# Designing a minibinder for an NYN domain

The target is an NYN domain-containing protein from Alphaproteobacteria.

Target sequence: MRKLTAQRVAVLIDDNNLTIAAVKNYGRRVDYAKLLEAIDDREIVRAVLYRPEAAAAQYLFPPKLQYFLERRLGVEVKTPPKNVDCWLTVDAIALAGKVDVVALVGGAGDYEPLLHFLKAQGCKVEVWSWPVCTAKRLREAADRFIPLTNEVLLPEAAAA

Starting binder: QDRKEAEKYFYEAIEEVPERFDEEAAEALFEILRTIFKKMRDDGSSPKEREKFFRKLLEILEKQ

Every structure and outcome here is a computed prediction, plausible but never measured.

## Along binder helices 2 and 3

Round 1 makes F21H+K39D in the starting binder, the current lead. Loop residue F21 rests against target F117 and Q121, while K39 in helix 2 forms a salt bridge with target D85. The variant is predicted to bind more weakly. H21 keeps only F117, and D39 puts a negative charge beside D85, so repulsion probably contributes.

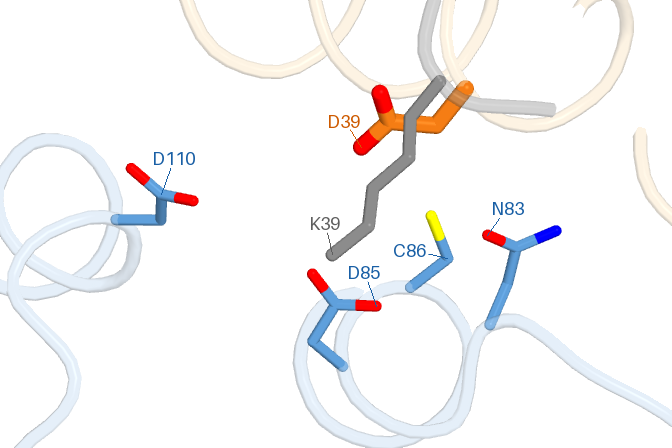
K39D near target D85 and D110, with the old side chain gray, the new one orange and target residues blue. Each close-up shows one of several predicted models, with close polar atoms joined by dashes; only those that persist from model to model count as bonds in the text.

Round 2 tries K56H+I60F+Q64L. In helix 3, K56 grazes target W87 and V90, and I60 sits against V90, I93 and A94; terminal Q64 is peripheral. Predicted affinity falls sharply. F60 keeps the same partners, L64 meets target I93, and H56 only brushes V90. The ring may be too bulky for this patch, but the contacts offer no clear explanation.

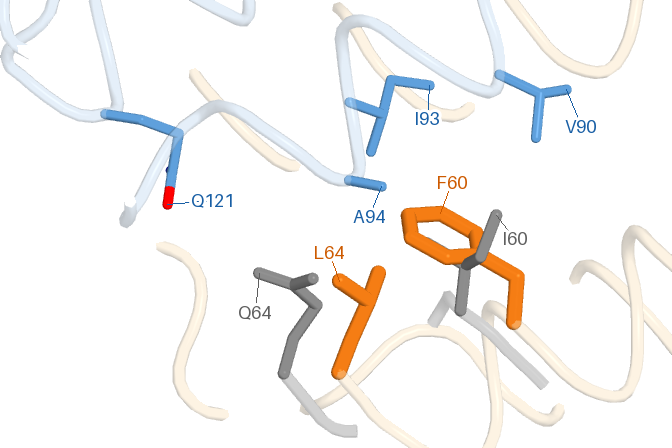
I60F and Q64L beside target V90, I93 and A94.

Round 3 brings I32L+M40S+Q64N. I32, midway along helix 2, nestles against target P113, L114 and F117, whereas M40 skims target N83 and C86, and Q64 skims I93, A94 and Q121. Weaker binding is predicted. L32 gains target T89 but loses F117, while S40 and N64 remain marginal. Leucine branches farther from the backbone than isoleucine and may fit this site less well.

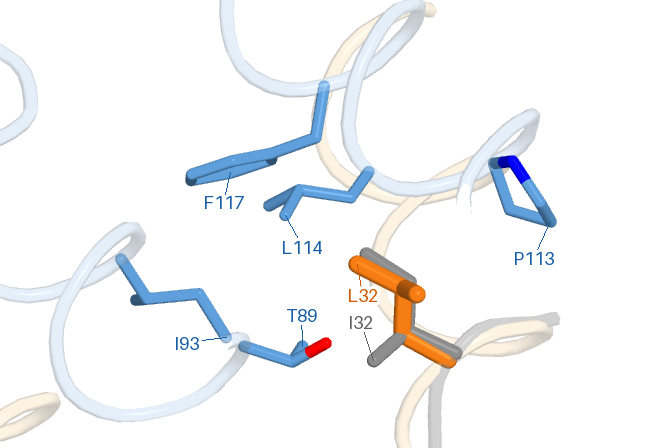
I32L among target T89, P113, L114 and F117.

Round 4 pairs F21E+D43E, replacing the ring against target F117 and Q121 and the helix 2 aspartate that hydrogen-bonds to target K82 and N83. Predicted affinity falls. E21 finds no lasting partner, and E43 keeps N83 but loses the backbone bond with K82. Lost hydrophobic cover and an overlong acid are both plausible causes.

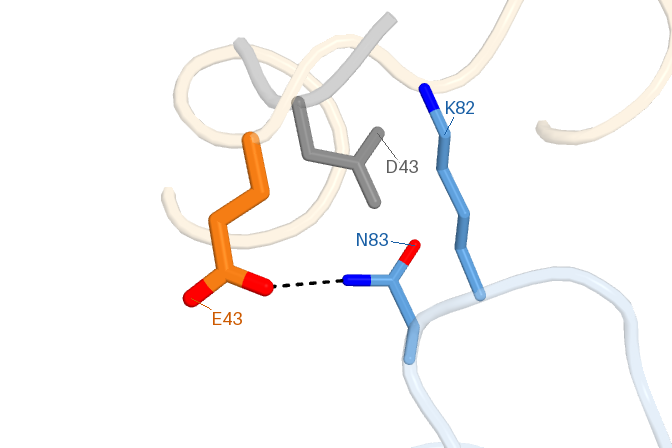
D43E next to target K82 and N83.

Round 5 tests E31H+I32M+K39R in helix 2. E31 lies against target P113, I32 against P113, L114 and F117, and K39 pairs with D85. This design is predicted to bind much more weakly. H31 retains P113 and R39 bridges target D85 and D110, but M32 trades F117 for T89 and I93. That shift may matter more than the added charge pairing.

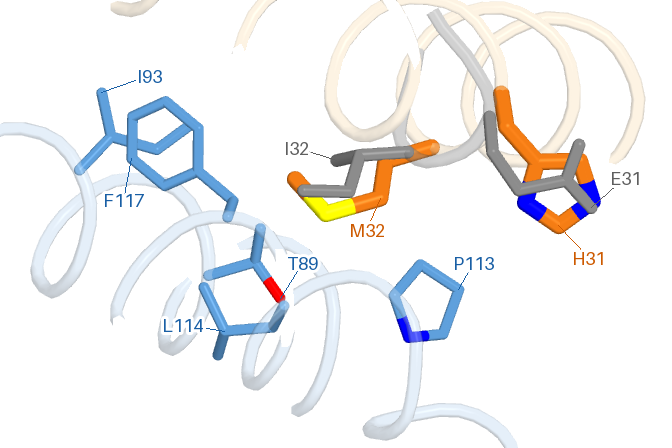
I32M and E31H near target T89, P113, L114 and F117.

## Around target F117

Round 6 introduces E24L+L29G+K39A. These helix 2 residues contact target A120, F117 and D85, respectively. Predicted affinity drops steeply, and no binding arrangement can be modelled with confidence. Glycine removes a hydrophobic side chain and tends to destabilize helices, while alanine cannot form a salt bridge; either could contribute.

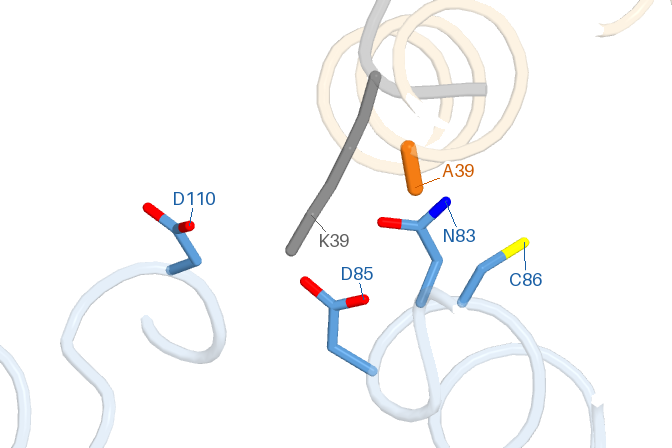
K39A near target N83, D85, C86 and D110.

Round 7 combines A28V+K56M. Small A28 in helix 2 fits against target H116 and F117, and K56 lightly touches W87 and V90. The pair is predicted to bind more weakly. V28 keeps its partners and M56 settles onto W87 and V90, but binder I32 loses target L114 and binder I60 loses target I93. Extra bulk at 28 may nudge the helices out of place.

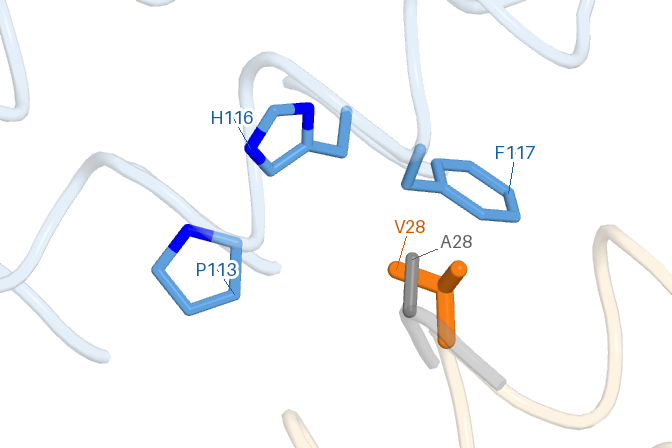
A28V facing target P113, H116 and F117.

Round 8 applies A28Y+I32F+Q64N, changing two neighbors of target F117 and the loosely engaged terminus. A large fall in predicted affinity follows. Y28 still meets target H116 and F117, but F32 touches only T89 and P113, and N64 stays peripheral. Two rings on adjacent helical turns probably crowd this surface.

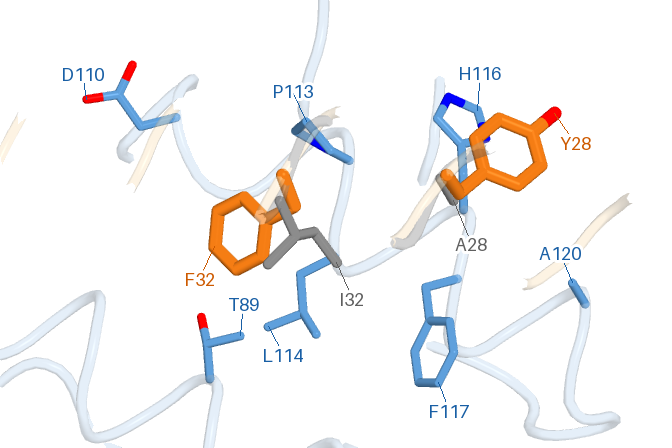
I32F and A28Y around target P113, L114, H116 and F117.

Round 9 makes I32L+L61V+Q64L. I32 contacts target P113, L114 and F117, while L61 in helix 3 and Q64 both graze I93. Binding is predicted to be far weaker. V61 stays marginal and L64 reaches target F117, but L32 again leaves F117, as does binder A25, and binder E24 loses target A120. This suggests that helix 2 sits less well.

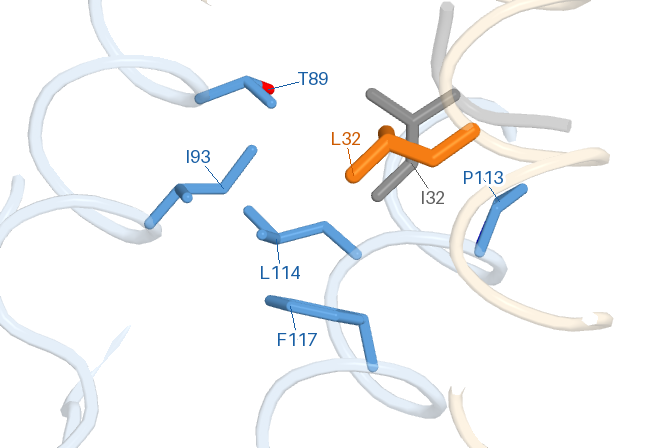
I32L with target T89, I93, P113, L114 and F117.

## The hydrophobic middle

Round 10 tries L29M+F53L. L29 leans on target F117, and F53 in helix 3 covers target C86, W87 and V90. The design is predicted to bind more tightly and becomes the current lead. M29 adds target I93, while L53 keeps the ring's partners. Binder K39 gains target C86 and a salt bridge with D110, and binder E49 hydrogen-bonds to target W87. A longer reach at 29 and less bulk at 53 may seat both helices better, though neither edit is tested alone.

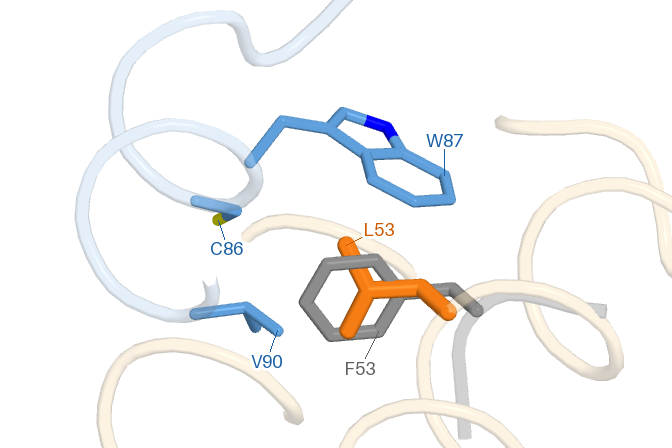
F53L against target C86, W87 and V90.

Round 11 adds E31A+I32F+K52R to this lead. E31 touches target P113, I32 now spans I93, P113, L114 and F117, and K52 in helix 3 lies along W87. Predicted affinity plunges, leaving no reliable model of the complex. As in round 8, phenylalanine may be too large at 32, although the other edits could share responsibility.

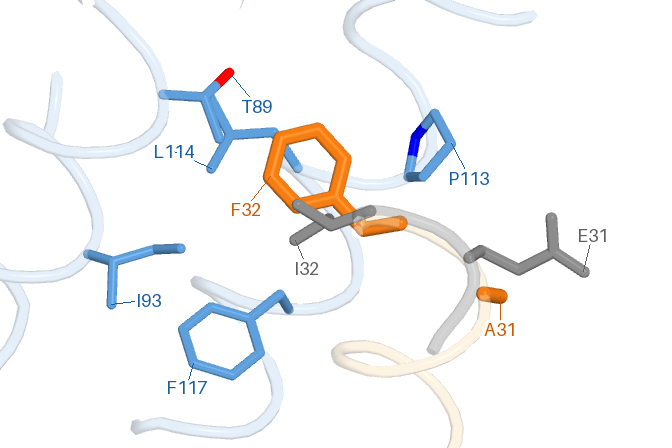
I32F and E31A near target I93, P113, L114 and F117.

Round 12 tests I32K+I36L+L57W. Alongside I32 in its hydrophobic site, I36 contacts target C86, and L57 in helix 3 contacts target V90. Much weaker binding is predicted, and the binder's placement is uncertain. Burying a lysine charge and accommodating a tryptophan would both probably be costly here.

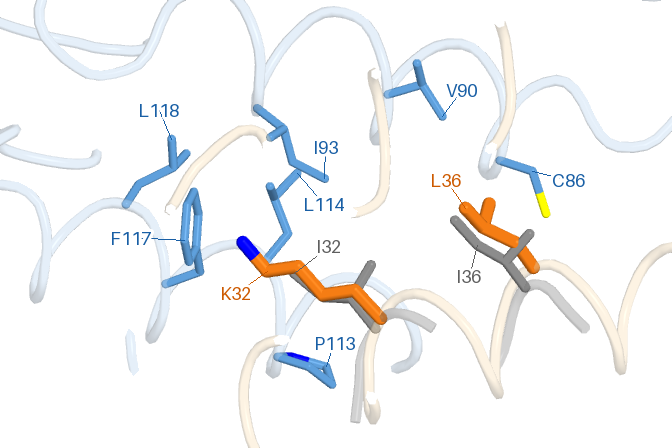
I32K and I36L, overlaid on the current lead's pose, near target C86, I93, L114 and F117.

## Near the target's P81–N83 loop

Round 13 makes E49K+L57V in helix 3. E49 rests on target P81 and hydrogen-bonds to W87, while L57 meets V90. Predicted affinity falls a long way. K49 keeps P81 without the hydrogen bond, and V57 hardly reaches V90. Binder S45 also loses target N83, and binder L53 loses target C86. Charge reversal and a shorter side chain may together loosen this helix.

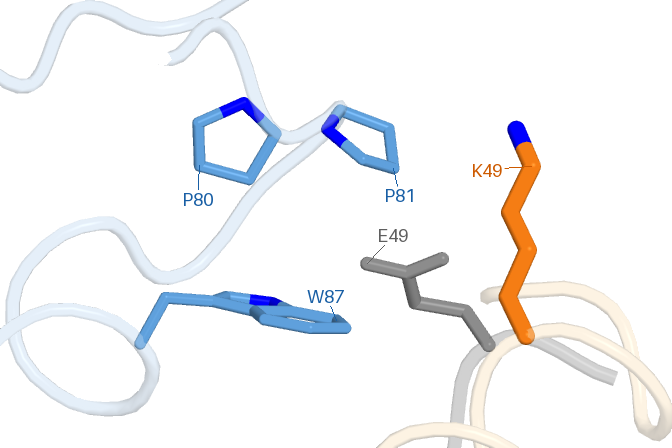
E49K beside target P80, P81 and W87.

Round 14 combines M29S+E49I+L53I. M29 contacts target I93 and F117, E49 contacts P81 and W87, and L53 contacts C86, W87 and V90. The variant is predicted to bind far more weakly, with no dependable bound structure. Serine, like glycine earlier, removes hydrophobic bulk at 29, and the β-branched isoleucines may suit helix 3 poorly.

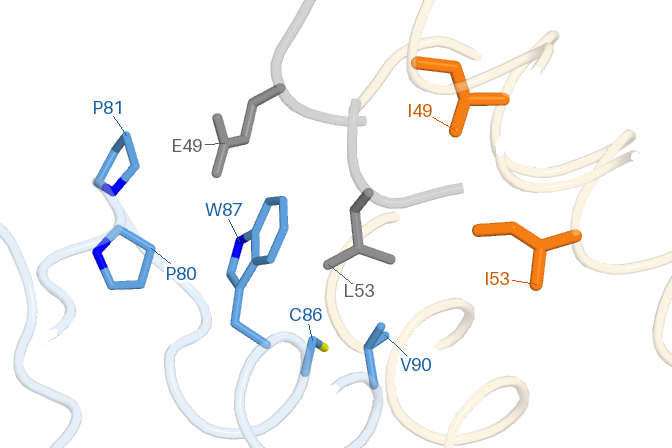
L53I and E49I, overlaid on the current lead's pose, near target P81, C86, W87 and V90.

Round 15 introduces D43W+E49Y, replacing acids that hydrogen-bond to target K82 and N83, and to W87, respectively. Predicted affinity falls. W43 merely brushes K82 and N83, while Y49 spreads over target P80, P81 and W87. The added aromatic contact apparently does not repay the lost polar interactions.

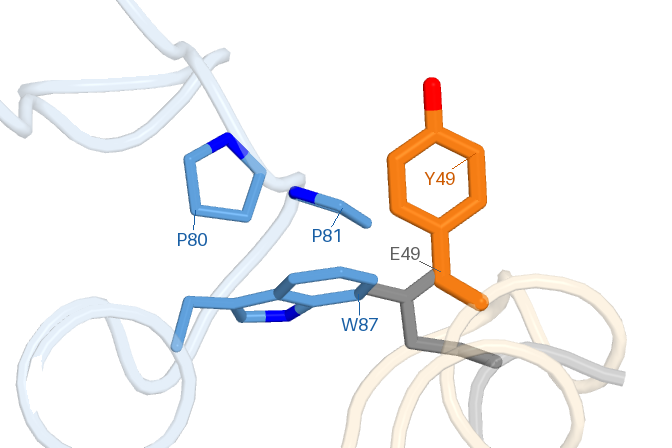
E49Y alongside target P80, P81 and W87.

Round 16 applies E19K+S45D+E49D. E19 in helix 1 has no persistent partner, loop residue S45 hydrogen-bonds to target N83, and E49 engages P81 and W87. Predicted affinity rises, and all three edits join the current lead. K19 remains free, D45 keeps the N83 bond and adds contact with target K82, and D49 only grazes P81 and W87. An acid near K82 may help, though no edit is isolated. The hydrogen bond from 49 to W87 appears dispensable.

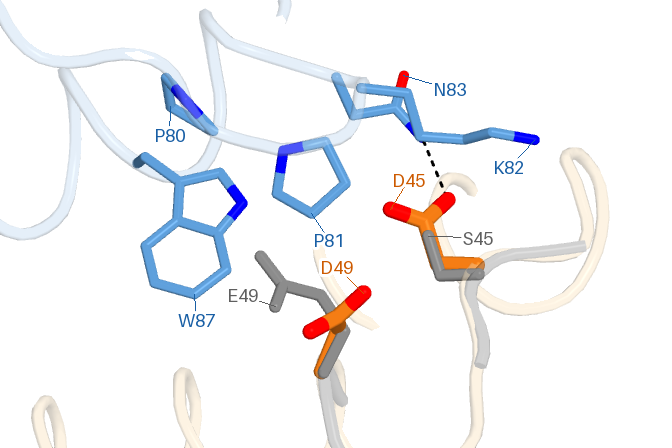
E49D and S45D near target P81, K82, N83 and W87.

## What the target wants

The best design carries E19K+L29M+S45D+E49D+F53L. It is predicted to bind much more tightly than the start, with a confidently modelled interface.

Final binder: QDRKEAEKYFYEAIEEVPKRFDEEAAEAMFEILRTIFKKMRDDGDSPKDREKLFRKLLEILEKQ

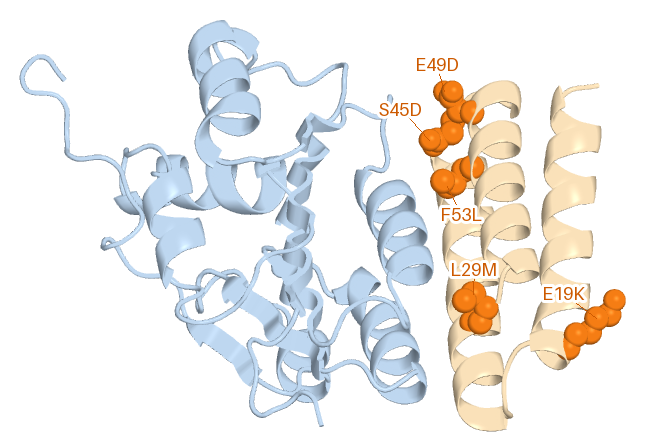
The final complex, with the target pale blue, the binder pale orange and side chains that differ from the start as orange spheres.

The predictions favor closely fitted hydrophobic side chains, though every comparison involves several edits. Around target F117, they favor binder F21, a small A28, a flexible M29 and isoleucine at 32, where every replacement accompanies weaker predicted binding. Across target C86, W87, V90, I93 and A94, they favor the aliphatic set I36, L53, L57 and I60.

At the polar end, they favor binder K39 facing target D85 and D110, binder D43 and D45 against target K82 and N83, and an acid at 49. They disfavor charge reversal at 39 or 49, a small residue at 29, buried charge at 32, and new aromatic bulk at 28, 32, 43, 49, 57 or 60.